Student: The target is a nuclear transport factor 2 family protein from Streptomycetaceae: MPNPLTSKLSRSMFPSMSSDLSTTDSFLDAWASAELAGDAAALEPLLHERFRAVGPFGFLLDREQWLKRFADGLAYSAFSFSADEEAREVGGVTFVIGTQQQQGTYQGHRTDGAFRVSLALTGGPQWRLVGIHLSLRTPPTSPERQP

The starting design is a 94-residue minibinder: DDDEEIEEKGVNLALYIAFLLIYNLIQNDDDDKDAKKLIKKLLRKIVNFLSKKGVIESDDFLKQLNDPNISSEDFMKILMELTRYYQEYKKKKQ

Here is the predicted structure of the unmutated complex.
């Protein structure tokens, strides 16, 4: 009768620290958690040194500006990301397209939104976000009347 | 209002924050006057920065921002124009 403890401990007696972020899914979870927490210190190691964010209408923020969002007064109460298609890996870069939904405030004023988002990840298995591009997903509508 | 200046490094973040505030107002069809006051403050800072750099003339932008009937859609239109002007300023500086 095999010893279940021996078979379960043969190669995993000491958990590997690198496996926590070694997949793109585990990276995306850590990234979304850092965003939700508004934790610039947690987010900083997830951003590539040459990181750029592109917002709707072409806003362009560098790494320092993106990290400063929370100290400036942005705070999320909800933040989620869901892939809309299978990730695409080309030449060591993984591209992820999905839907980002957020609820939050800036200095007490609401900043809720939903975006189609493109992410570029590099440097696996130590994945880092090198680019994020946010696009509007749904056109605006009036509540009682439609244009 | 235009007494407070914005540093160049802060312009892109101000544009993004203004976008988030305006987009929320449009999505919720919200007449939040305090949010509109903050949006006006952010956009005026950007207008004044670009005017000081000689990229735009501020008068028309400030007239629109001072209109008490300005809509959230008008805010978004102004934001788009200022974003384009700022990107052209950055391109010339390179």
């Amino acid at each position: 009768m095999p010893n279940p403890l021996t078979s379960k401990l043969s190669r995993s007696m000491f958990p590997s620290m690198s496996s926590d972020l070694s997949t793109t899914d585990s990276f995306l979870d850590a990234w979304a958690s850092a965003e939700l927490a508004g934790d610039a210190a947690a987010l900083e190691p997830l951003l590539h040194e040459r990181f750029r964010a592109v917002g709707p209408f072409g806003f362009l923020l560098d790494r320092e500006q993106w990290l400063k969002r929370f100290a400036d007064g942005l705070a999320y109460s909800a933040f989620s990301f869901s892939a809309d298609e299978e990730a695409r890996e080309v030449g060591g870069v993984t591209f992820v397209i999905g839907t980002q939904q957020q609820q939050g405030t800036y200095q007490g004023h609401r900043t809720d939104g939903a975006f189609r988002v493109s992410l570029a990840l590099t440097g696996g298995p130590q994945w880092r976000l090198v680019g994020i591009h946010l696009s509007l997903r749904t056109p605006p509508t009036s509540p009682e009347r439609q244009p | 209002d235009d007494d407070e200046e914005i540093e160049e490094k802060g312009v892109n973040l101000a544009l993004y924050i203004a976008f988030l505030l305006i987009y929320n107002l449009i999505q919720n069809d919200d007449d939040d006057k305090d949010a509109k006051k903050l949006i006006k403050k952010l956009l005026r800072k950007i207008v004044n920065f670009l005017s000081k750099k000689g990229v735009i003339e501020s008068d028309d932008f400030l007239k629109q921002l001072n209109d008490p009937n300005i809509s959230s859609e008008d805010f978004m239109k102004i934001l788009m124009e200022l974003t384009r002007y700022y990107q052209e300023y950055k391109k010339k500086k390179q």

How does it sit on the target?

Tutor: All structures and binding effects here are computed, not measured. Binder helix 1 supplies most of the interface. Its Phe19 lies among target Pro56, Phe57, Phe59, Phe115 and Leu136, flanked by binder Tyr16 and Tyr23. Helix 2 meets the target loop carrying Tyr106 and His109, while helix 4 covers target Phe57 and Phe59.

Student: Each step modifies the template, the best design so far. What does K9M/L79F do?

Tutor: Its predicted effect is negative. Binder position 9 hydrogen-bonds to target Gln65 through its backbone, so methionine keeps that bond. Binder Phe79 reaches target Phe57 as well as Phe59, but helix 1 loses contacts, including that of Tyr23 with target Phe115. The bulkier ring may shift the helix, though neither substitution is tested alone.

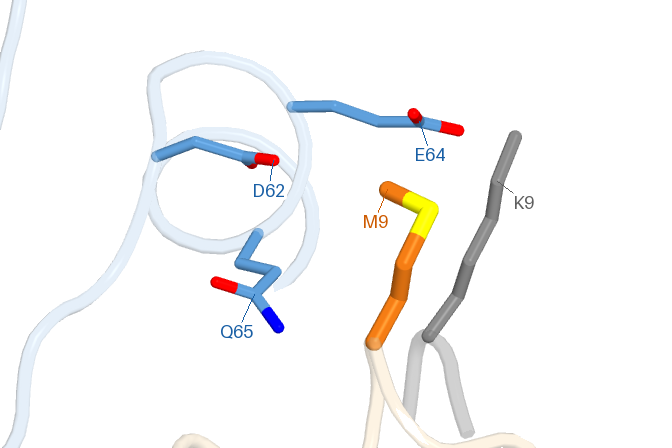
K9M is shown near target Glu64 and Gln65, with the old side chain gray, the new one orange and target residues blue. Only one of the repeated predictions is pictured each time, with dashes for its possible hydrogen bonds; the text follows the consensus of the predictions, so the two can differ.

Student: What about L79K/M80F in helix 4?

Tutor: The pair is predicted to bind worse, so the start remains the template. Binder Leu79 rests against target Phe59, whereas lysine only grazes it, plausibly because a charged group suits an aromatic patch less well. Binder position 80 still meets target Phe57, but binder Met76 no longer does.

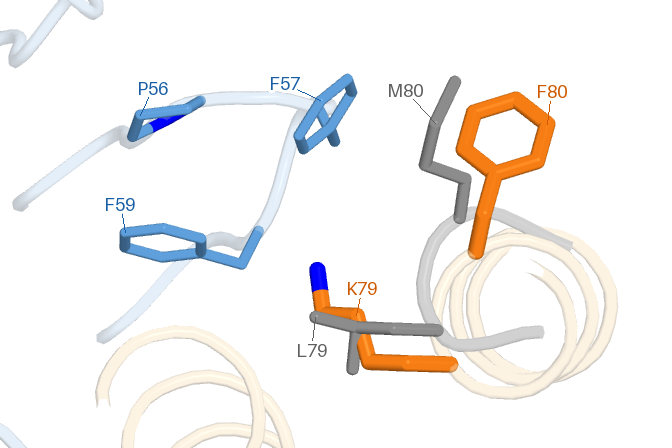
L79K/M80F is shown with target Pro56, Phe57 and Phe59.

Student: And N24H/T83I?

Tutor: The calculation favors it, and it becomes the template. Binder Asn24 hydrogen-bonds to the backbone of target Arg110 and Asp112, while histidine instead lies against those residues and Thr111. Binder Ile83 adds target Phe57 to threonine's contact with Phe59. A fully nonpolar side chain probably suits those rings, but either substitution could supply the gain.

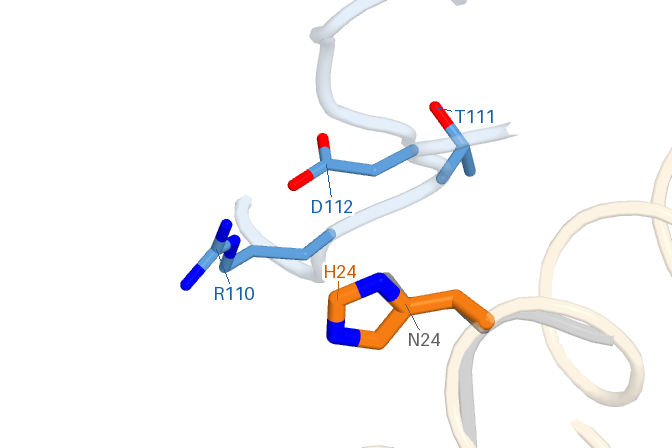
N24H is shown beside target Arg110, Thr111 and Asp112.

Student: How does L15I/F19Y fare?

Tutor: It is predicted to bind far worse. Binder position 15 still touches target Phe59, and position 19 keeps all its neighbors, so the contacts do not explain the drop. One possibility is that tyrosine buries a hydroxyl in the hydrophobic pocket without a hydrogen-bond partner.

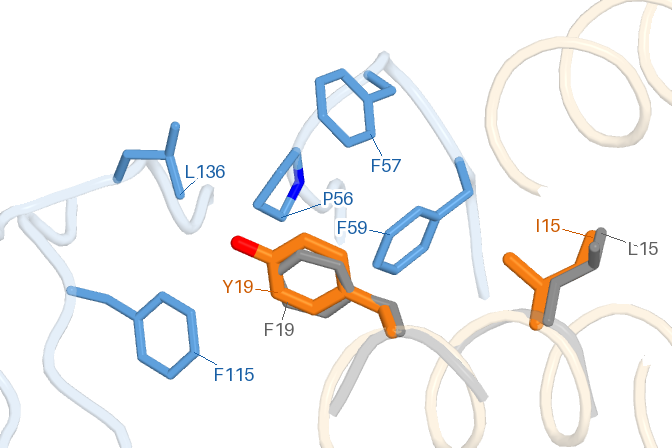
L15I/F19Y is shown among target Pro56, Phe57, Phe59, Phe115 and Leu136.

Student: What if the pair is L15I/I17L?

Tutor: Predicted binding is about the same, and the template stays. These swaps between isomers keep binder position 15 on target Phe59 and position 17 on target Tyr106. Since L15I is tolerated here, F19Y is the likelier cause of the previous loss.

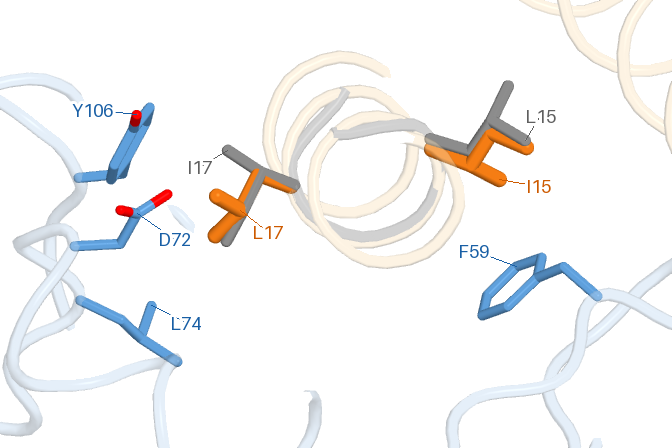
L15I/I17L is shown with target Phe59 and Tyr106.

Student: What happens with Y16Q/I26V/N28K?

Tutor: The predicted effect is strongly negative. Binder Tyr16 lies against target Leu61, Trp66 and Arg69, whereas glutamine meets only Phe59 and Leu61. Binder position 26 lets go of target Pro140, position 28 remains uninvolved, and binder Tyr23 loses its hydrogen bond to target Ala114. Removing the broad aromatic surface probably hurts, although its share is uncertain.

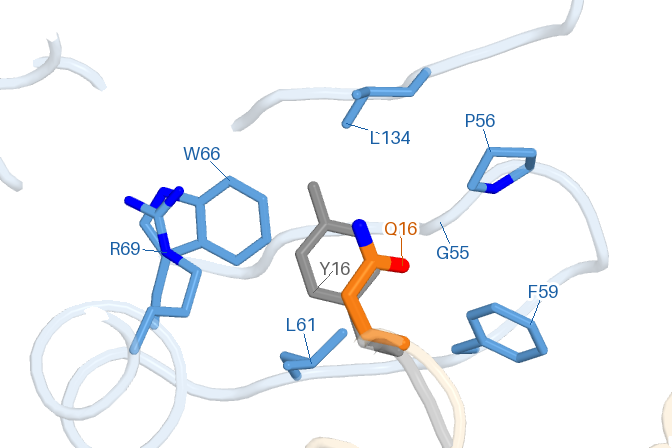
Y16Q is shown with target Phe59, Leu61, Trp66 and Arg69.

Student: And L15V/F19K?

Tutor: The calculation strongly disfavors it. The binder cannot be placed reliably, so there are no new contacts to interpret. Replacing its Phe19 with lysine would put a charge into a nonpolar pocket, a plausible source of the damage.

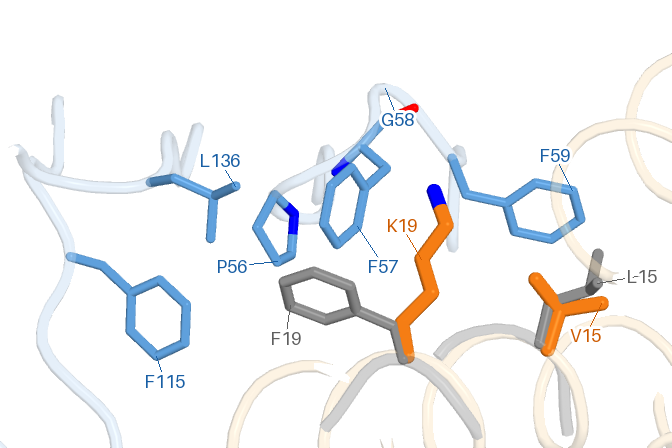
L15V/F19K is shown with target Phe57, Phe59, Phe115 and Leu136.

Student: What comes of D34G/M80Q/Q87N?

Tutor: This design is predicted to bind better and becomes the template. The substituted positions keep their roles: 34 skims target His109, 80 rests on target Phe57, and 87 hydrogen-bonds to the backbone of target Gly58. Elsewhere, binder Asp32 gains a hydrogen bond to target His109, binder Leu38 trades that histidine for target Gln107, and binder Asn12 reaches target Leu61. Glycine may let the start of helix 2 settle differently, but no single substitution can be credited.

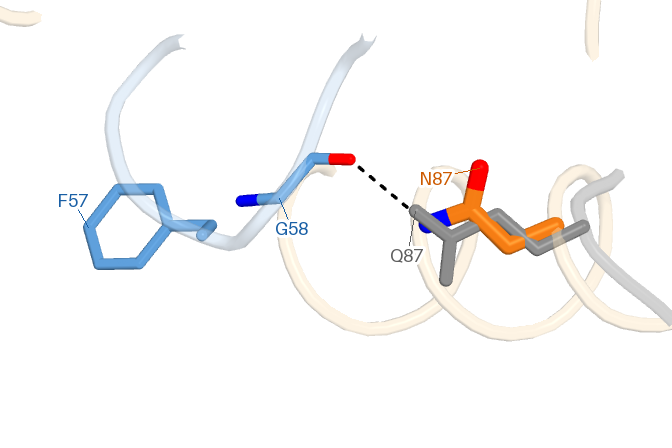
Q87N is shown beside target Phe57 and Gly58.

Student: How about L15M/Y16F/H24G?

Tutor: The predicted effect is negative. Binder Met15 gains a contact with target Phe59 that leucine lacks in this template, and Phe16 keeps tyrosine's partners. However, binder Gly24 gives up histidine's packing along the target loop and the hydrogen bond it now makes to Asp112. Binder Asn12 and Leu13 also lose packing, so helix 1 may loosen at both ends of the site.

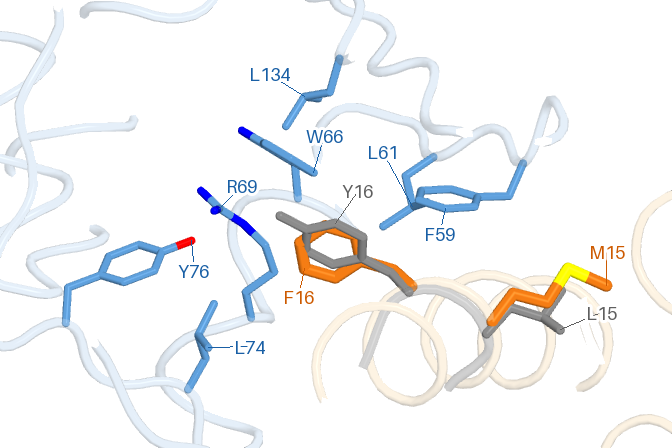
L15M/Y16F is shown with target Phe59, Leu61, Trp66 and Arg69.

Student: What does N12S/D60G do?

Tutor: The prediction hardly moves, and neither substitution is kept. Serine's hydroxyl can stand in for the amide of binder Asn12, preserving the hydrogen bond to the backbone of target Leu60, though packing against that residue is lost. Binder position 60, in helix 3, has no lasting target contact either way.

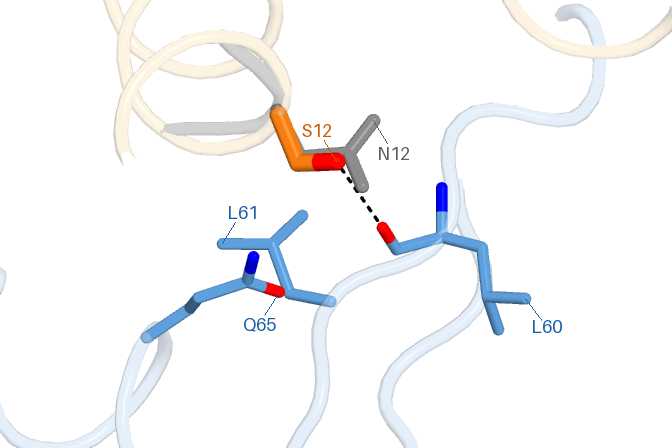
N12S is shown near target Leu60, Leu61 and Gln65.

Student: And L13F/Y23L/G34R?

Tutor: That combination is disfavored by the calculation. Binder Phe13 gains target Tyr106 but loses Leu61 and Lys68. Binder Leu23 still meets target Phe115 and Leu136, yet loses Gly113 and, lacking a hydroxyl, the bond to Ala114. Binder Arg34 only brushes target His109, whose bond to binder Asp32 disappears. Any of these losses could contribute.

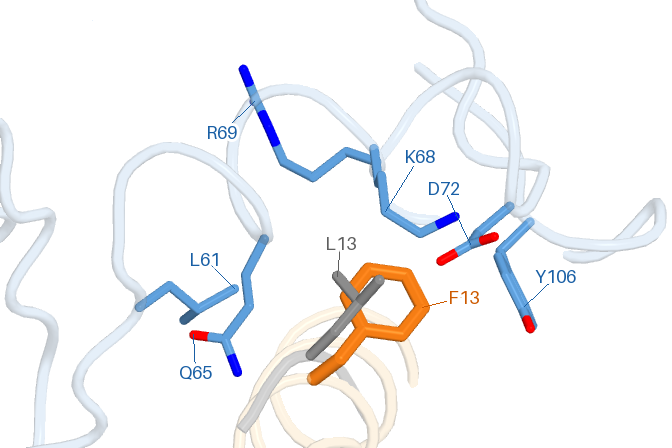
L13F is shown with target Leu61, Lys68, Arg69, Asp72 and Tyr106.

Student: How does L20I/D32S/K77E compare?

Tutor: Its predicted effect is neutral, leaving the template in place. Binder Ile20 keeps target Thr111 but loses Leu74, and position 77 stays out of the interface. Binder Ser32 drops aspartate's hydrogen bond to target His109, which suggests that bond is dispensable.

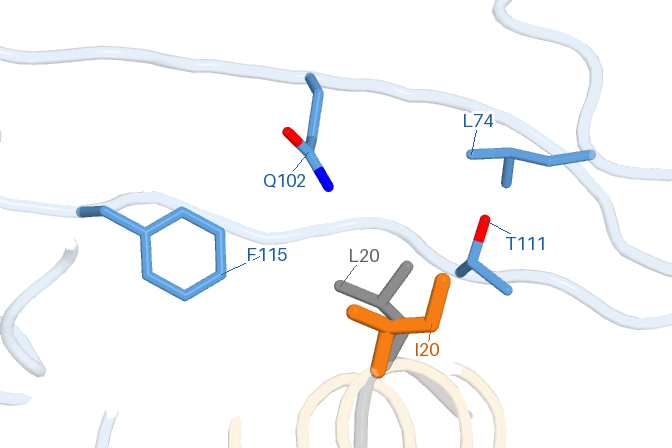
L20I is shown with target Leu74, Gln102, Thr111 and Phe115.

Student: What about Q80R/Y85H?

Tutor: It is predicted to bind about as well as the template and is not adopted. Binder Arg80 lies on target Phe57 as glutamine does, perhaps because both offer a stretch of methylene groups. Binder position 85 makes no consistent contact before or after.

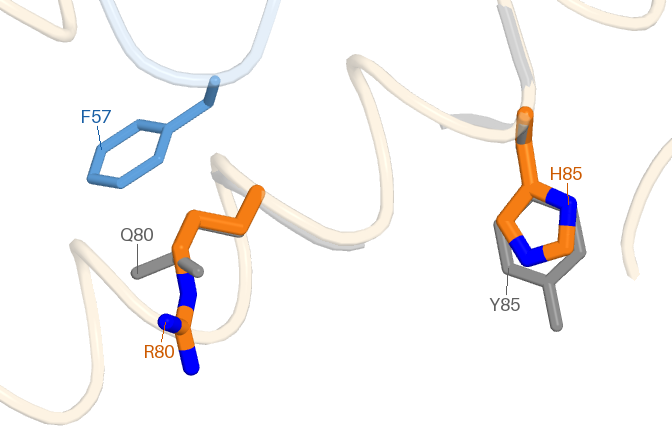
Q80R/Y85H is shown with target Phe57.

Student: And L20I/E73N?

Tutor: The calculation has no clear preference, so the template holds. Binder position 73 does not engage the target with either side chain. Binder Ile20 again keeps target Thr111 and releases Leu74, suggesting some freedom of shape there.

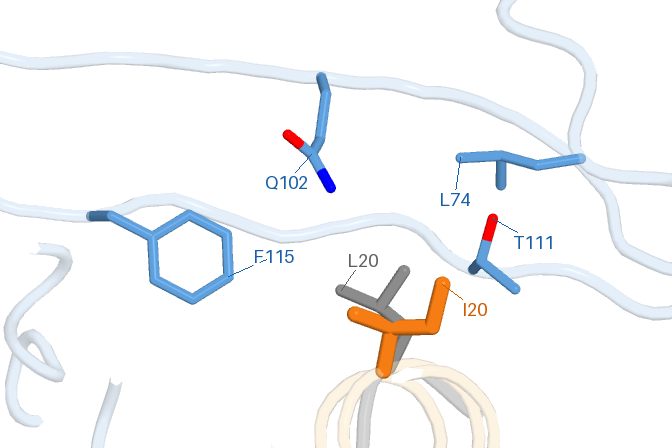
L20I is shown near target Leu74 and Thr111.

Student: What is the result of L20Q/I83K?

Tutor: It is predicted to bind much worse. Binder Gln20 exchanges packing on target Leu74 for a hydrogen bond to Gln102. Binder Lys83 stays on target Phe57 and Phe59 and bonds to the backbone of Phe57, while binder Tyr16 loses target Arg69. The new bonds probably fail to repay the cost of stripping water from polar groups where hydrocarbon sits in the template.

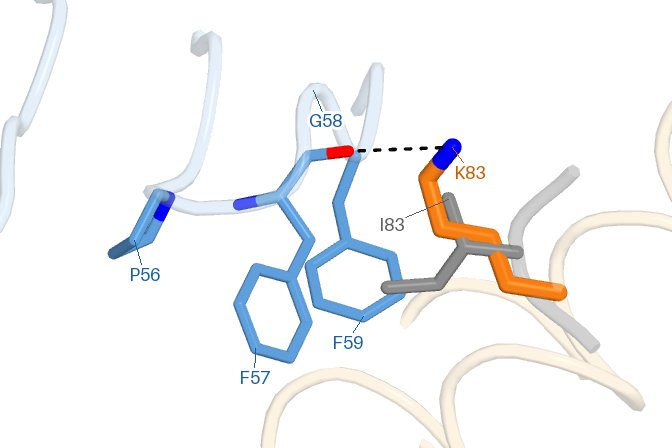
I83K is shown beside target Phe57, Gly58 and Phe59.

Student: How does S51V/N69D fare?

Tutor: Predicted binding is essentially unchanged, and the pair is set aside. Binder position 51 in helix 2 and position 69 in a loop form no persistent target contact in either version, which fits that result.

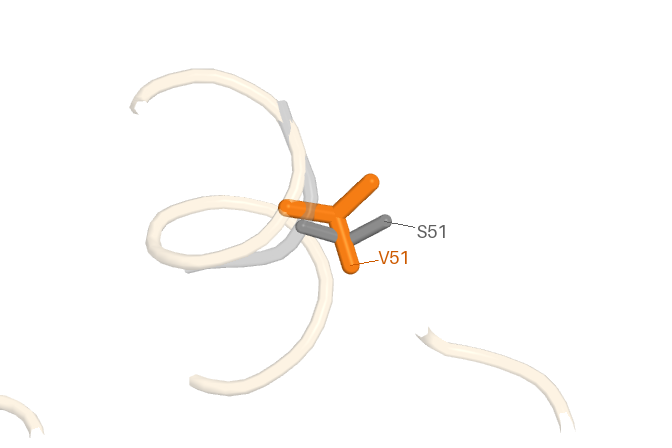
S51V is shown with no target residue close enough to draw.

Student: What about F19Y/L21F/I83V?

Tutor: The predicted effect is large and negative. Contacts offer little explanation: binder Tyr19 stays in its pocket, Phe21 keeps target Tyr106, His109 and Thr111, and binder Val83 keeps target Phe57 and Phe59. Both steps containing F19Y fall sharply, which supports a buried-hydroxyl penalty without isolating it.

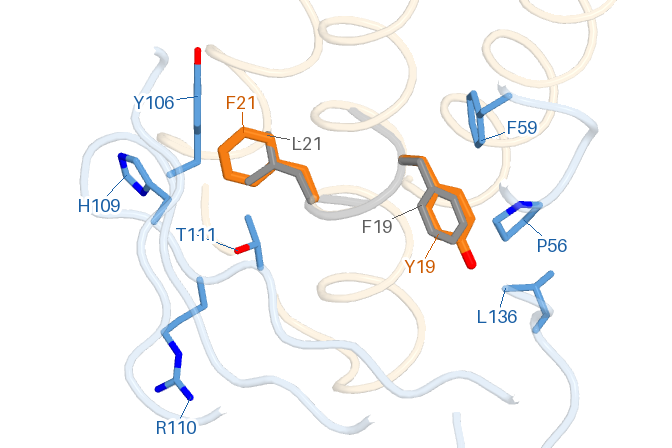
F19Y/L21F is shown with target Pro56, Phe59, Tyr106, His109 and Leu136.

Student: And K9V/L20M?

Tutor: It comes out about level in the calculation and is not carried forward. Binder Val9 keeps the backbone bond to target Gln65, which needs no particular side chain. Binder Met20 holds target Thr111 and trades Leu74 for Phe115, apparently an even exchange of nonpolar contacts.

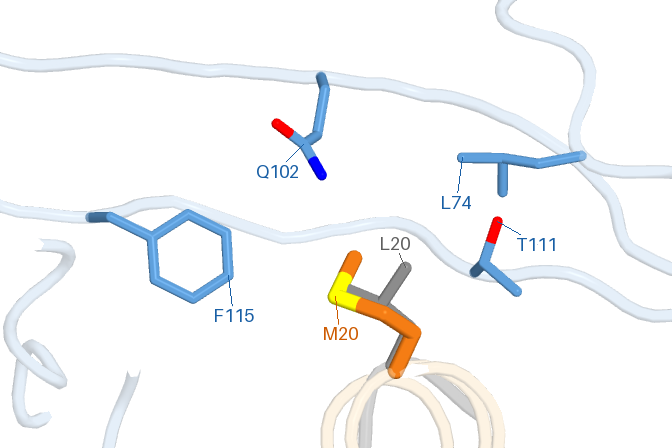
L20M is shown with target Leu74, Thr111 and Phe115.

Student: Which design is best overall?

Tutor: The template carrying N24H/D34G/M80Q/T83I/Q87N is predicted to bind better than the start, and its interface is modelled with confidence. Its sequence is: DDDEEIEEKGVNLALYIAFLLIYHLIQNDDDDKGAKKLIKKLLRKIVNFLSKKGVIESDDFLKQLNDPNISSEDFMKILQELIRYYNEYKKKKQ

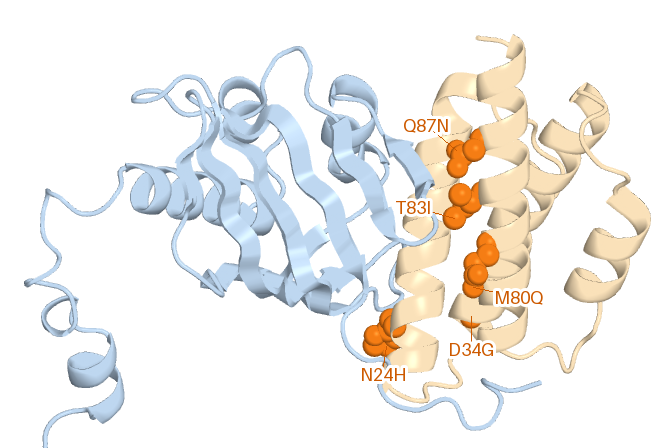
The whole complex shows the target in pale blue and the binder in pale orange, with side chains that differ from the start as orange spheres.

Student: So what does this target want from a binder?

Tutor: The predictions favor an aromatic core on binder helix 1: phenylalanine at 19 in the hydrophobic pocket, a ring at 16 against target Trp66 and Arg69, and tyrosine at 23 bonding to the backbone of target Ala114. Around it, the favored binder has leucines at 13 and 21, histidine at 24, a small hydrogen-bonding residue at 12, and leucine, isoleucine or methionine at 20. On helix 4, Ile83 covers target Phe57 and Phe59, while position 80 accepts glutamine or arginine.

Because the substitutions come in groups, these preferences are inferences. The predictions argue against a hydroxyl or charge at binder position 19, polar replacements at 20 and 83 together, and stripping the rings from 16, 23 or 24. They favor keeping the target's hydrophobic surface covered with nonpolar side chains, even where a polar one could add a hydrogen bond.